A phenylalanine sits on a helix of our target, a bacterial carrier domain-containing protein, in a site that mixes greasy side chains with charged ones. Facing it is a 69-residue minibinder.

Target: MTEVSNWLLSWFEQRGPVPGTTLEEKLQINYFESGLIDSMGVIELIAGVEDHFDIRFTERHFQERRFSFIGGLSEIIIQILQGEEGTNGVE

Starting binder: QEDEEEEKRFLRAFKRAFYLLQDEDADKEEMKEAFEQAEEFLRHFETNGNDEVFRIFKLLIRALKFRLQ

Folding the sequences together gives this model.
């Protein structure tokens, strides 16, 4: 559990109730297939994450199945942040 | 307005592309159709659209292109 997953859950809860009784259940939600948000919502989510965390998703991130899960997306965000902090150079 | 109707079509193309990218077993013919449709919308809509929406949509198009190889 991280600051990233809490921010994401907050983002979704602003738009509607997130199903589940535990954090783990909520992190396993596929926010797109469950209908939690629509395509406009996905665009807003991507833009909001990039703006809030000061990151940029690449096309490879969109190909990862976990991108559509709240928990999986948080993992991708963390990995991007750690890459920026873990390396001083772009490779 | 008519720009809003085109935006809705654009968002449906976005939805299709995003859905197909999440499907490991997506049919390549369907992905090719989604790619071609998305590229056509990008060319027509880019001059009048939201920069952030276009940037994100371009990433999806690149992902589709990568999957099609």
């Amino acid at each position: 559990m991280t600051e990233v997953s809490n921010w994401l859950l907050s983002w979704f809860e602003q738009r509607g109730p997130v199903p589940g009784t535990t954090l783990e259940e909520k992190l396993q939600i596929n926010y797109f297939e469950s209908g939690l948000i629509d395509s406009m919502g996905v665009i807003e989510l991507i833009a909001g994450v990039e703006d809030h965390f000061d990151i940029r998703f690449t096309e490879r991130h969109f190909q990862e199945r976990r991108f559509s899960f709240i928990g999986g997306l948080s993992e991708i965000i963390i990995q991007i942040l750690q890459g920026e902090e873990g390396t001083n150079g772009v490779e | 307005q008519e720009d809003e109707e085109e935006e809705k079509r654009f968002l449906r193309a976005f939805k299709r592309a995003f859905y197909l990218l999440q499907d490991e077993d997506a049919d390549k013919e369907e992905m090719k159709e989604a790619f071609e449709q998305a590229e056509e919308f990008l060319r027509h809509f880019e001059t009048n659209g939201n920069d952030e929406v276009f940037r994100i949509f371009k990433l999806l198009i690149r992902a589709l292109k990568f999957r099609l190889q």

That phenylalanine is the target's Phe62. The binder's first helix lies against the target's Phe32, Val42 and Ile43, while its third runs across Ile46, Phe62 and Gln63. Every structure and binding effect here is computed, not measured. Each variant mutates the best design so far and is compared with it.

Does Ala13Leu improve recognition of the target?

Prediction: yes, recognition improves. Neither side chain makes a steady target contact from this spot on the binder's first helix, so the interface offers no direct explanation. Leucine may help the binder's own packing. The mutation is carried forward.

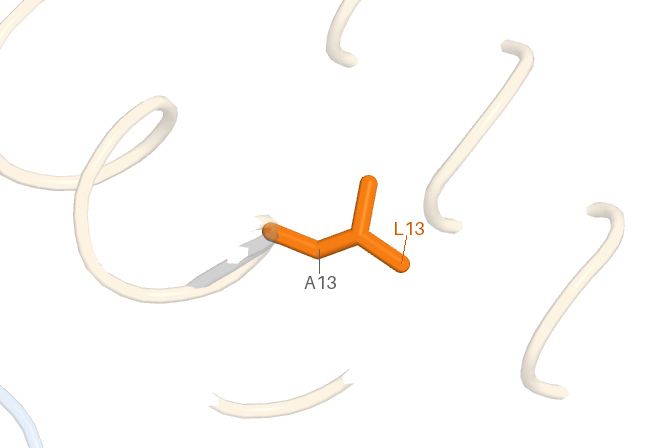
Ala13Leu, with no target residue close enough to draw; close-ups show old side chains in gray, new ones in orange and target residues in blue. The close-ups each come from a single predicted structure, whose polar contacts are dashed; the discussion ignores those that don't recur across predictions.

Does the binder bind better with Leu59Arg?

Prediction: no, about the same. On the third helix, Leu59 packs against the target's Thr58 and Phe62. Arginine keeps Phe62, forms a salt bridge with the target's Glu50 and hydrogen-bonds to its Phe57 backbone. But it also approaches the target's positive Arg56, and the binder's Arg55 loses its own bridge to Glu50. Gains and losses seem to cancel, and leucine stays.

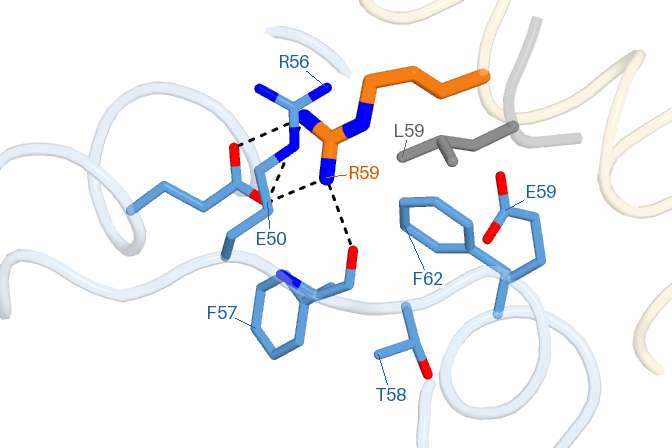
Leu59Arg beside the target's Glu50, Arg56, Phe57 and Phe62.

True or false: do Tyr19Ile and Ala63Val together strengthen binding?

Prediction: false; binding gets far weaker. Tyr19, on the first helix, rests on the target's Phe32, and Ala63, on the third, fits against its Glu59 and Gln63. The variant cannot be placed reliably on the target. Both replacements branch close to the backbone, which helices tend to dislike, but neither can be blamed individually. Both are dropped.

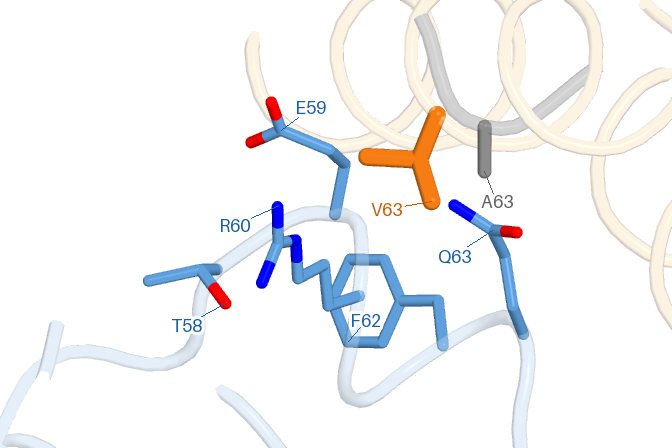
Ala63Val, laid onto the earlier design's pose, near the target's Glu59, Phe62 and Gln63.

Does Arg55Trp push affinity up or down?

Prediction: down, by a lot. The third helix's Arg55 pairs with the target's Glu50 and lies against its Arg56. With tryptophan, no convincing binding pose emerges. A bulky, neutral ring probably suits this charged patch poorly, leaving Glu50 without its partner. Arginine stays.

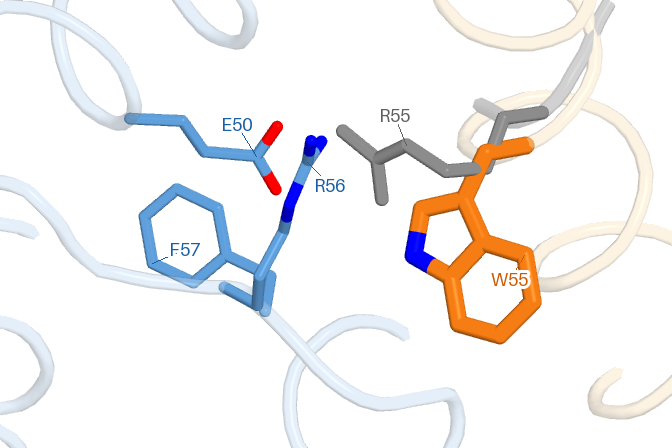
Arg55Trp with the target's Glu50, Arg56 and Phe57.

How does Glu52Gln rate as a change to binding?

Prediction: neutral, most likely. Glu52, also on the third helix, sits uncomfortably near the target's Glu50 but forms a salt bridge with its Arg56. Glutamine gives up both the repulsion and the attraction, hydrogen-bonding to Glu50 and touching the target's Ala47. It looks like an even trade and is not kept.

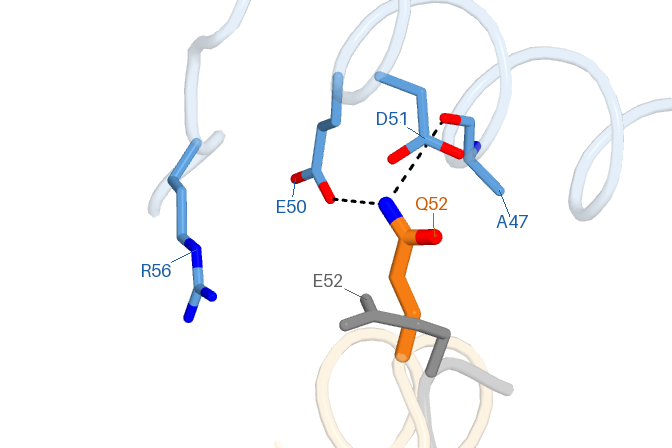
Glu52Gln among the target's Ala47, Glu50 and Arg56.

Does Val53Ser improve recognition of the target?

Prediction: yes, it improves. Valine packs against the target's Ile43 from the third helix, whereas serine only grazes it. The binder's Gln22 also loses a hydrogen bond to the backbone of the target's Phe62. These losses don't explain a gain, though a smaller side chain might let the helix settle more comfortably. Ser53 joins Leu13 in the best design so far.

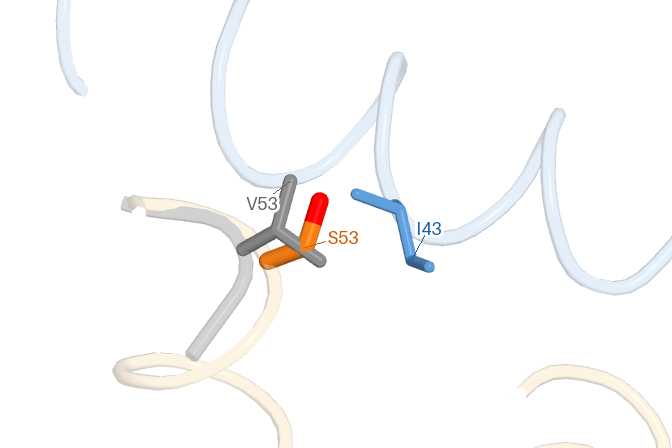
Val53Ser next to the target's Ile43.

Does the binder bind better with Glu24Asp?

Prediction: no, about the same. In the loop after the first helix, glutamate leans on the target's Arg65, and the shorter aspartate forms a salt bridge with it. Meanwhile, the binder's Gln22 trades a hydrogen bond to the target's Ser68 for one to its Phe62 backbone. Water may compete too well for the new bridge to add much. Glutamate stays.

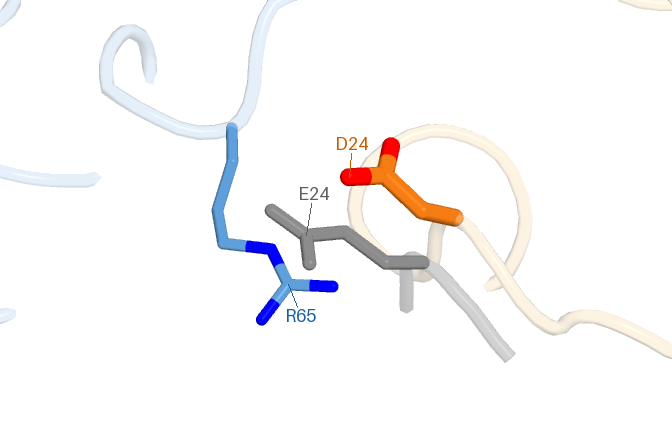
Glu24Asp next to the target's Arg65.

True or false: does Phe14Ser strengthen binding?

Prediction: false; binding gets weaker. From the first helix, Phe14 covers the target's Ser39, Val42 and Ile43. Serine reaches only Ile43, and the binder's Leu11 loses its backbone hydrogen bond to Ser39. A few contacts appear elsewhere, but apparently cannot replace a broad ring on this largely hydrophobic patch. Phe14 stays.

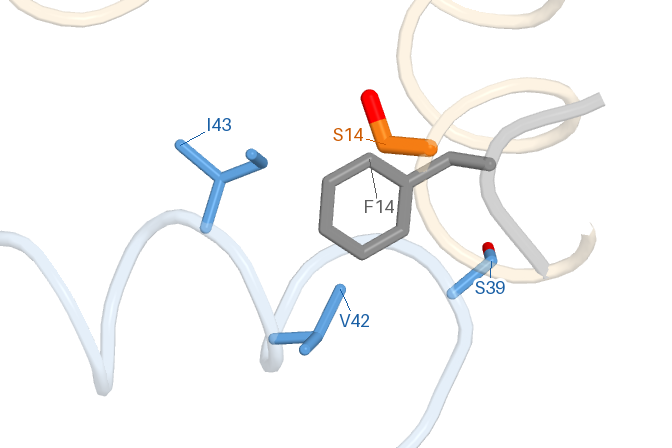
Phe14Ser facing the target's Ser39, Val42 and Ile43.

Does Phe18Leu push affinity up or down?

Prediction: down. One helical turn along, the binder's Phe18 spans the target's Phe32, Val42, Phe67 and Ser68. Leucine holds on to Phe32 and Val42 but falls short of the others, probably leaving part of this aromatic pocket unfilled. The variant is set aside.

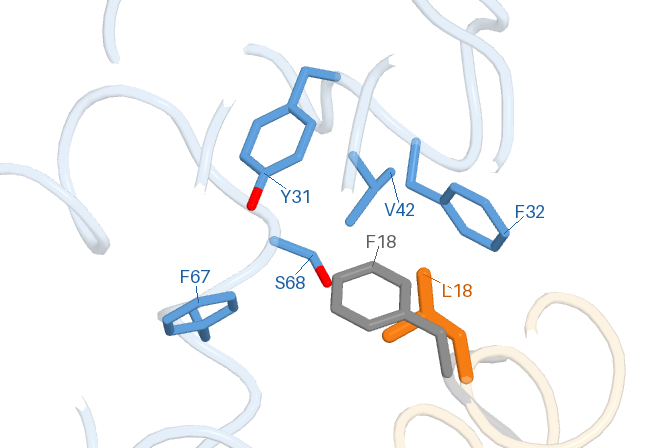
Phe18Leu among the target's Phe32, Val42, Phe67 and Ser68.

How does Leu21Phe rate as a change to binding?

Prediction: very harmful, most likely. Near the end of the first helix, Leu21 just brushes the target's Phe62 and Gln63. A larger residue might seem able to close the gap, but the variant has no dependable pose. The space may not accommodate a rigid ring. Leucine stays.

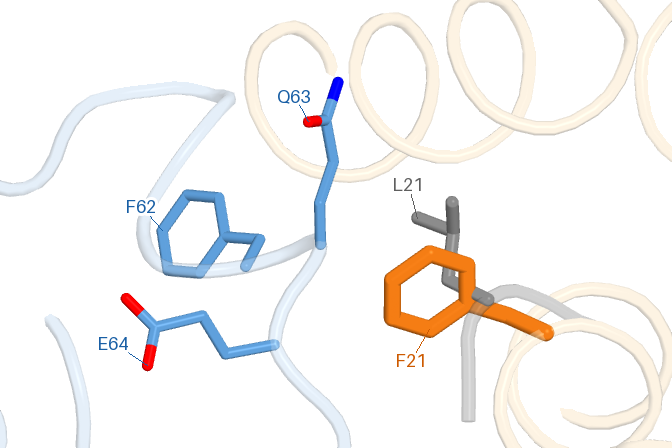
Leu21Phe near the target's Phe62, Gln63 and Glu64.

Does Phe14Val improve recognition of the target?

Prediction: no, recognition worsens sharply. The ring over the target's Ser39, Val42 and Ile43 is gone, and no trustworthy pose remains. Valine fares worse than polar serine did, so greasiness alone is evidently not enough. Both lack phenylalanine's reach, and valine's branching may also strain the helix. Phe14 is retained.

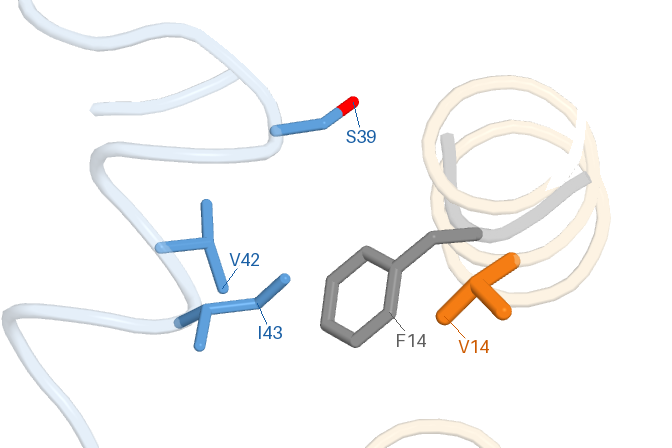
Phe14Val, laid onto the earlier design's pose, facing the target's Ser39, Val42 and Ile43.

Does the binder bind better with Phe18Ile?

Prediction: no, much worse. Like leucine, isoleucine keeps the target's Phe32 and Val42 while losing its Phe67 and Ser68. The contacts don't explain the steeper fall, though branching beside the backbone could again be a poor fit for the helix. Isoleucine is dropped.

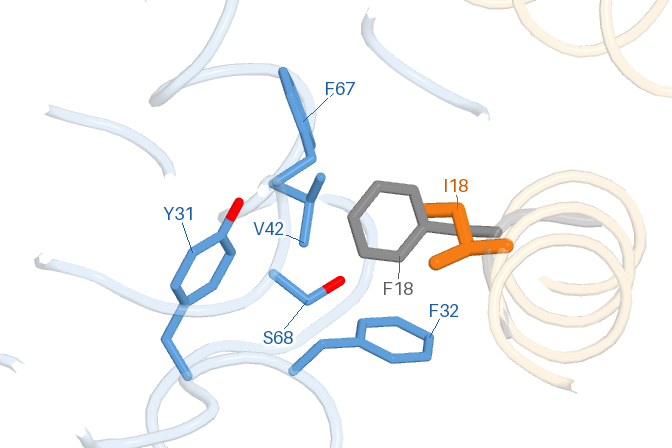
Phe18Ile among the target's Phe32, Val42, Phe67 and Ser68.

True or false: do Phe18Leu and Gln22Trp together strengthen binding?

Prediction: true, binding improves. At the end of the first helix, Gln22 hydrogen-bonds to the target's Ser68 and, through its backbone, to Arg65. Tryptophan keeps the Arg65 link, hydrogen-bonds to the backbone of the target's Phe62, and packs against its Phe32, Phe62, Phe67 and Ser68. The binder's Leu18 and Leu21 now pack against Phe62 too.

Phe18Leu alone hurt this same design, so Trp22 makes the difference, apparently by covering the surface that leucine leaves open. Whether it would work beside Phe18 is untested. Both mutations are carried forward.

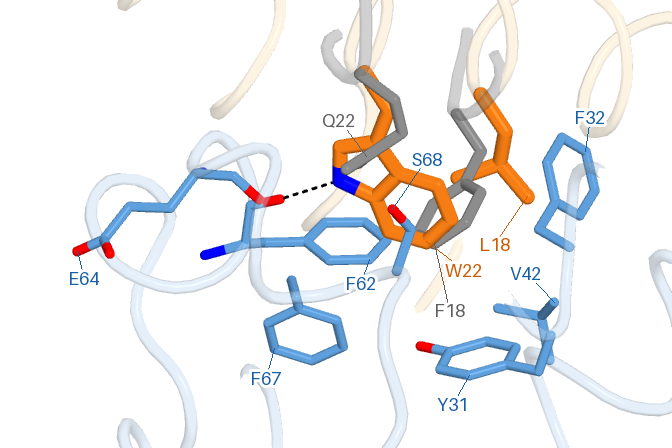
Gln22Trp and Phe18Leu with the target's Phe32, Val42, Phe62, Phe67 and Ser68.

Does Arg12Glu push affinity up or down?

Prediction: neither direction, it seems. Neither residue makes a lasting target contact from this first-helix position, which is probably why reversing the charge matters so little. Arginine stays.

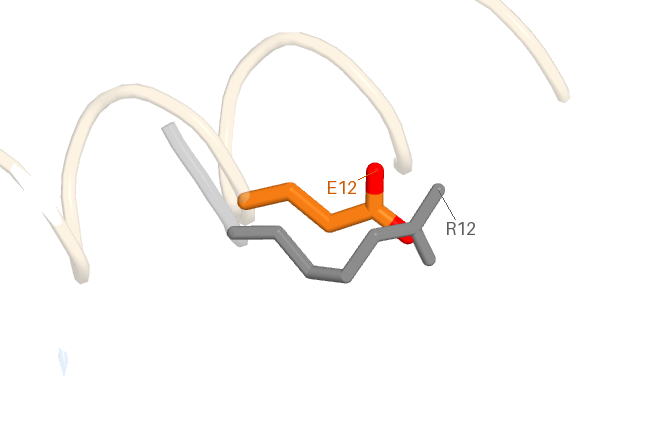
Arg12Glu, with no target residue close enough to draw.

How do Leu11Lys and Leu59Arg together rate as a change to binding?

Prediction: harmful, most likely. Leu11, on the first helix, packs against the target's Met40, which lysine scarcely reaches. Arg59 again bridges to the target's Glu50 near its Arg56, but gives up leucine's packing on Phe57, Thr58 and Glu59. The binder's Leu18 and Trp22 also lose their packing on the target's Phe62. Leu59Arg was neutral earlier, but in a different background, so the blame cannot be assigned. Neither is kept.

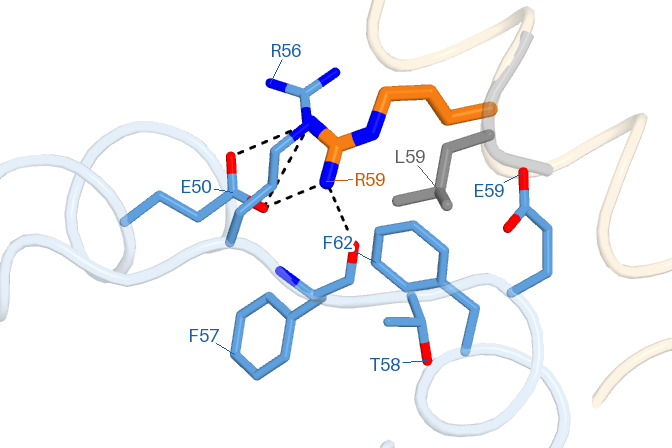
Leu59Arg beside the target's Glu50, Arg56, Phe57 and Phe62.

Does Leu60Phe improve recognition of the target?

Prediction: no, recognition worsens. From the third helix, Leu60 packs against the target's Phe62, and phenylalanine adds a contact with its Ile46. However, the binder's Leu18 and Trp22 no longer pack on Phe62. The extra bulk seems to disturb neighbors that already fit well, so leucine stays.

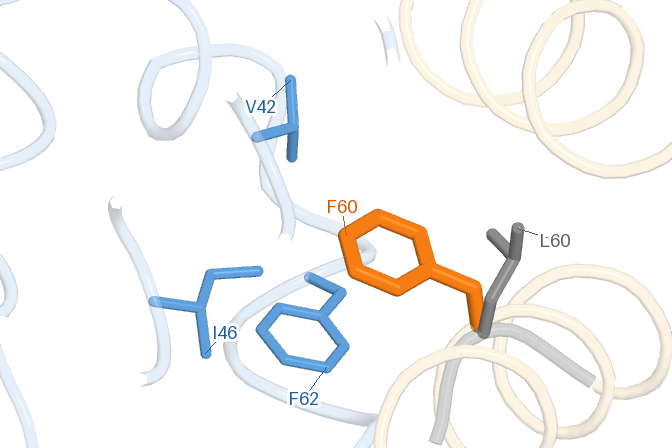
Leu60Phe with the target's Val42, Ile46 and Phe62.

The best design overall carries Ala13Leu, Phe18Leu, Gln22Trp and Val53Ser. It is predicted to bind far better than the starting design, with a confidently modelled interface.

Final binder: QEDEEEEKRFLRLFKRALYLLWDEDADKEEMKEAFEQAEEFLRHFETNGNDESFRIFKLLIRALKFRLQ

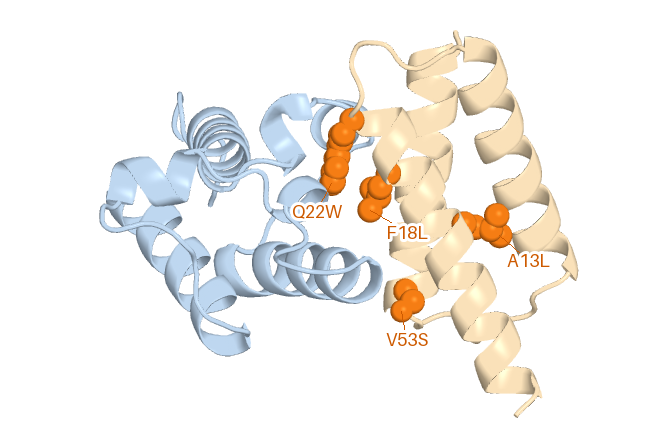
The final complex, with the target in pale blue, the binder in pale orange and side chains that differ from the start as orange spheres.

So what does this target want? The predictions favor a close hydrophobic fit around its Phe62, supplied by the binder's Leu18, Leu21, Trp22, Leu59, Leu60 and Ala63. They favor an aromatic ring reaching the target's Phe67 and Ser68, best of all Trp22 paired with Leu18, and another, Phe14, over its Val42 and Ile43. The binder's Leu11 and Tyr19 cover the target's Met40 and Phe32, and its Arg55 gives the target's Glu50 a positive partner. Leucine at binder position 13 and serine at 53 are also favored, for reasons the contacts leave unclear.

The predictions argue against shrinking the binder's Phe14, shrinking its Phe18 without filling the gap, and placing bulky rings at its positions 21, 55 or 60. Valine at 14 and isoleucine at 18 fare especially badly. Rearranging salt bridges brings no predicted gain, so the better prospect is to fill the hydrophobic surface without crowding it.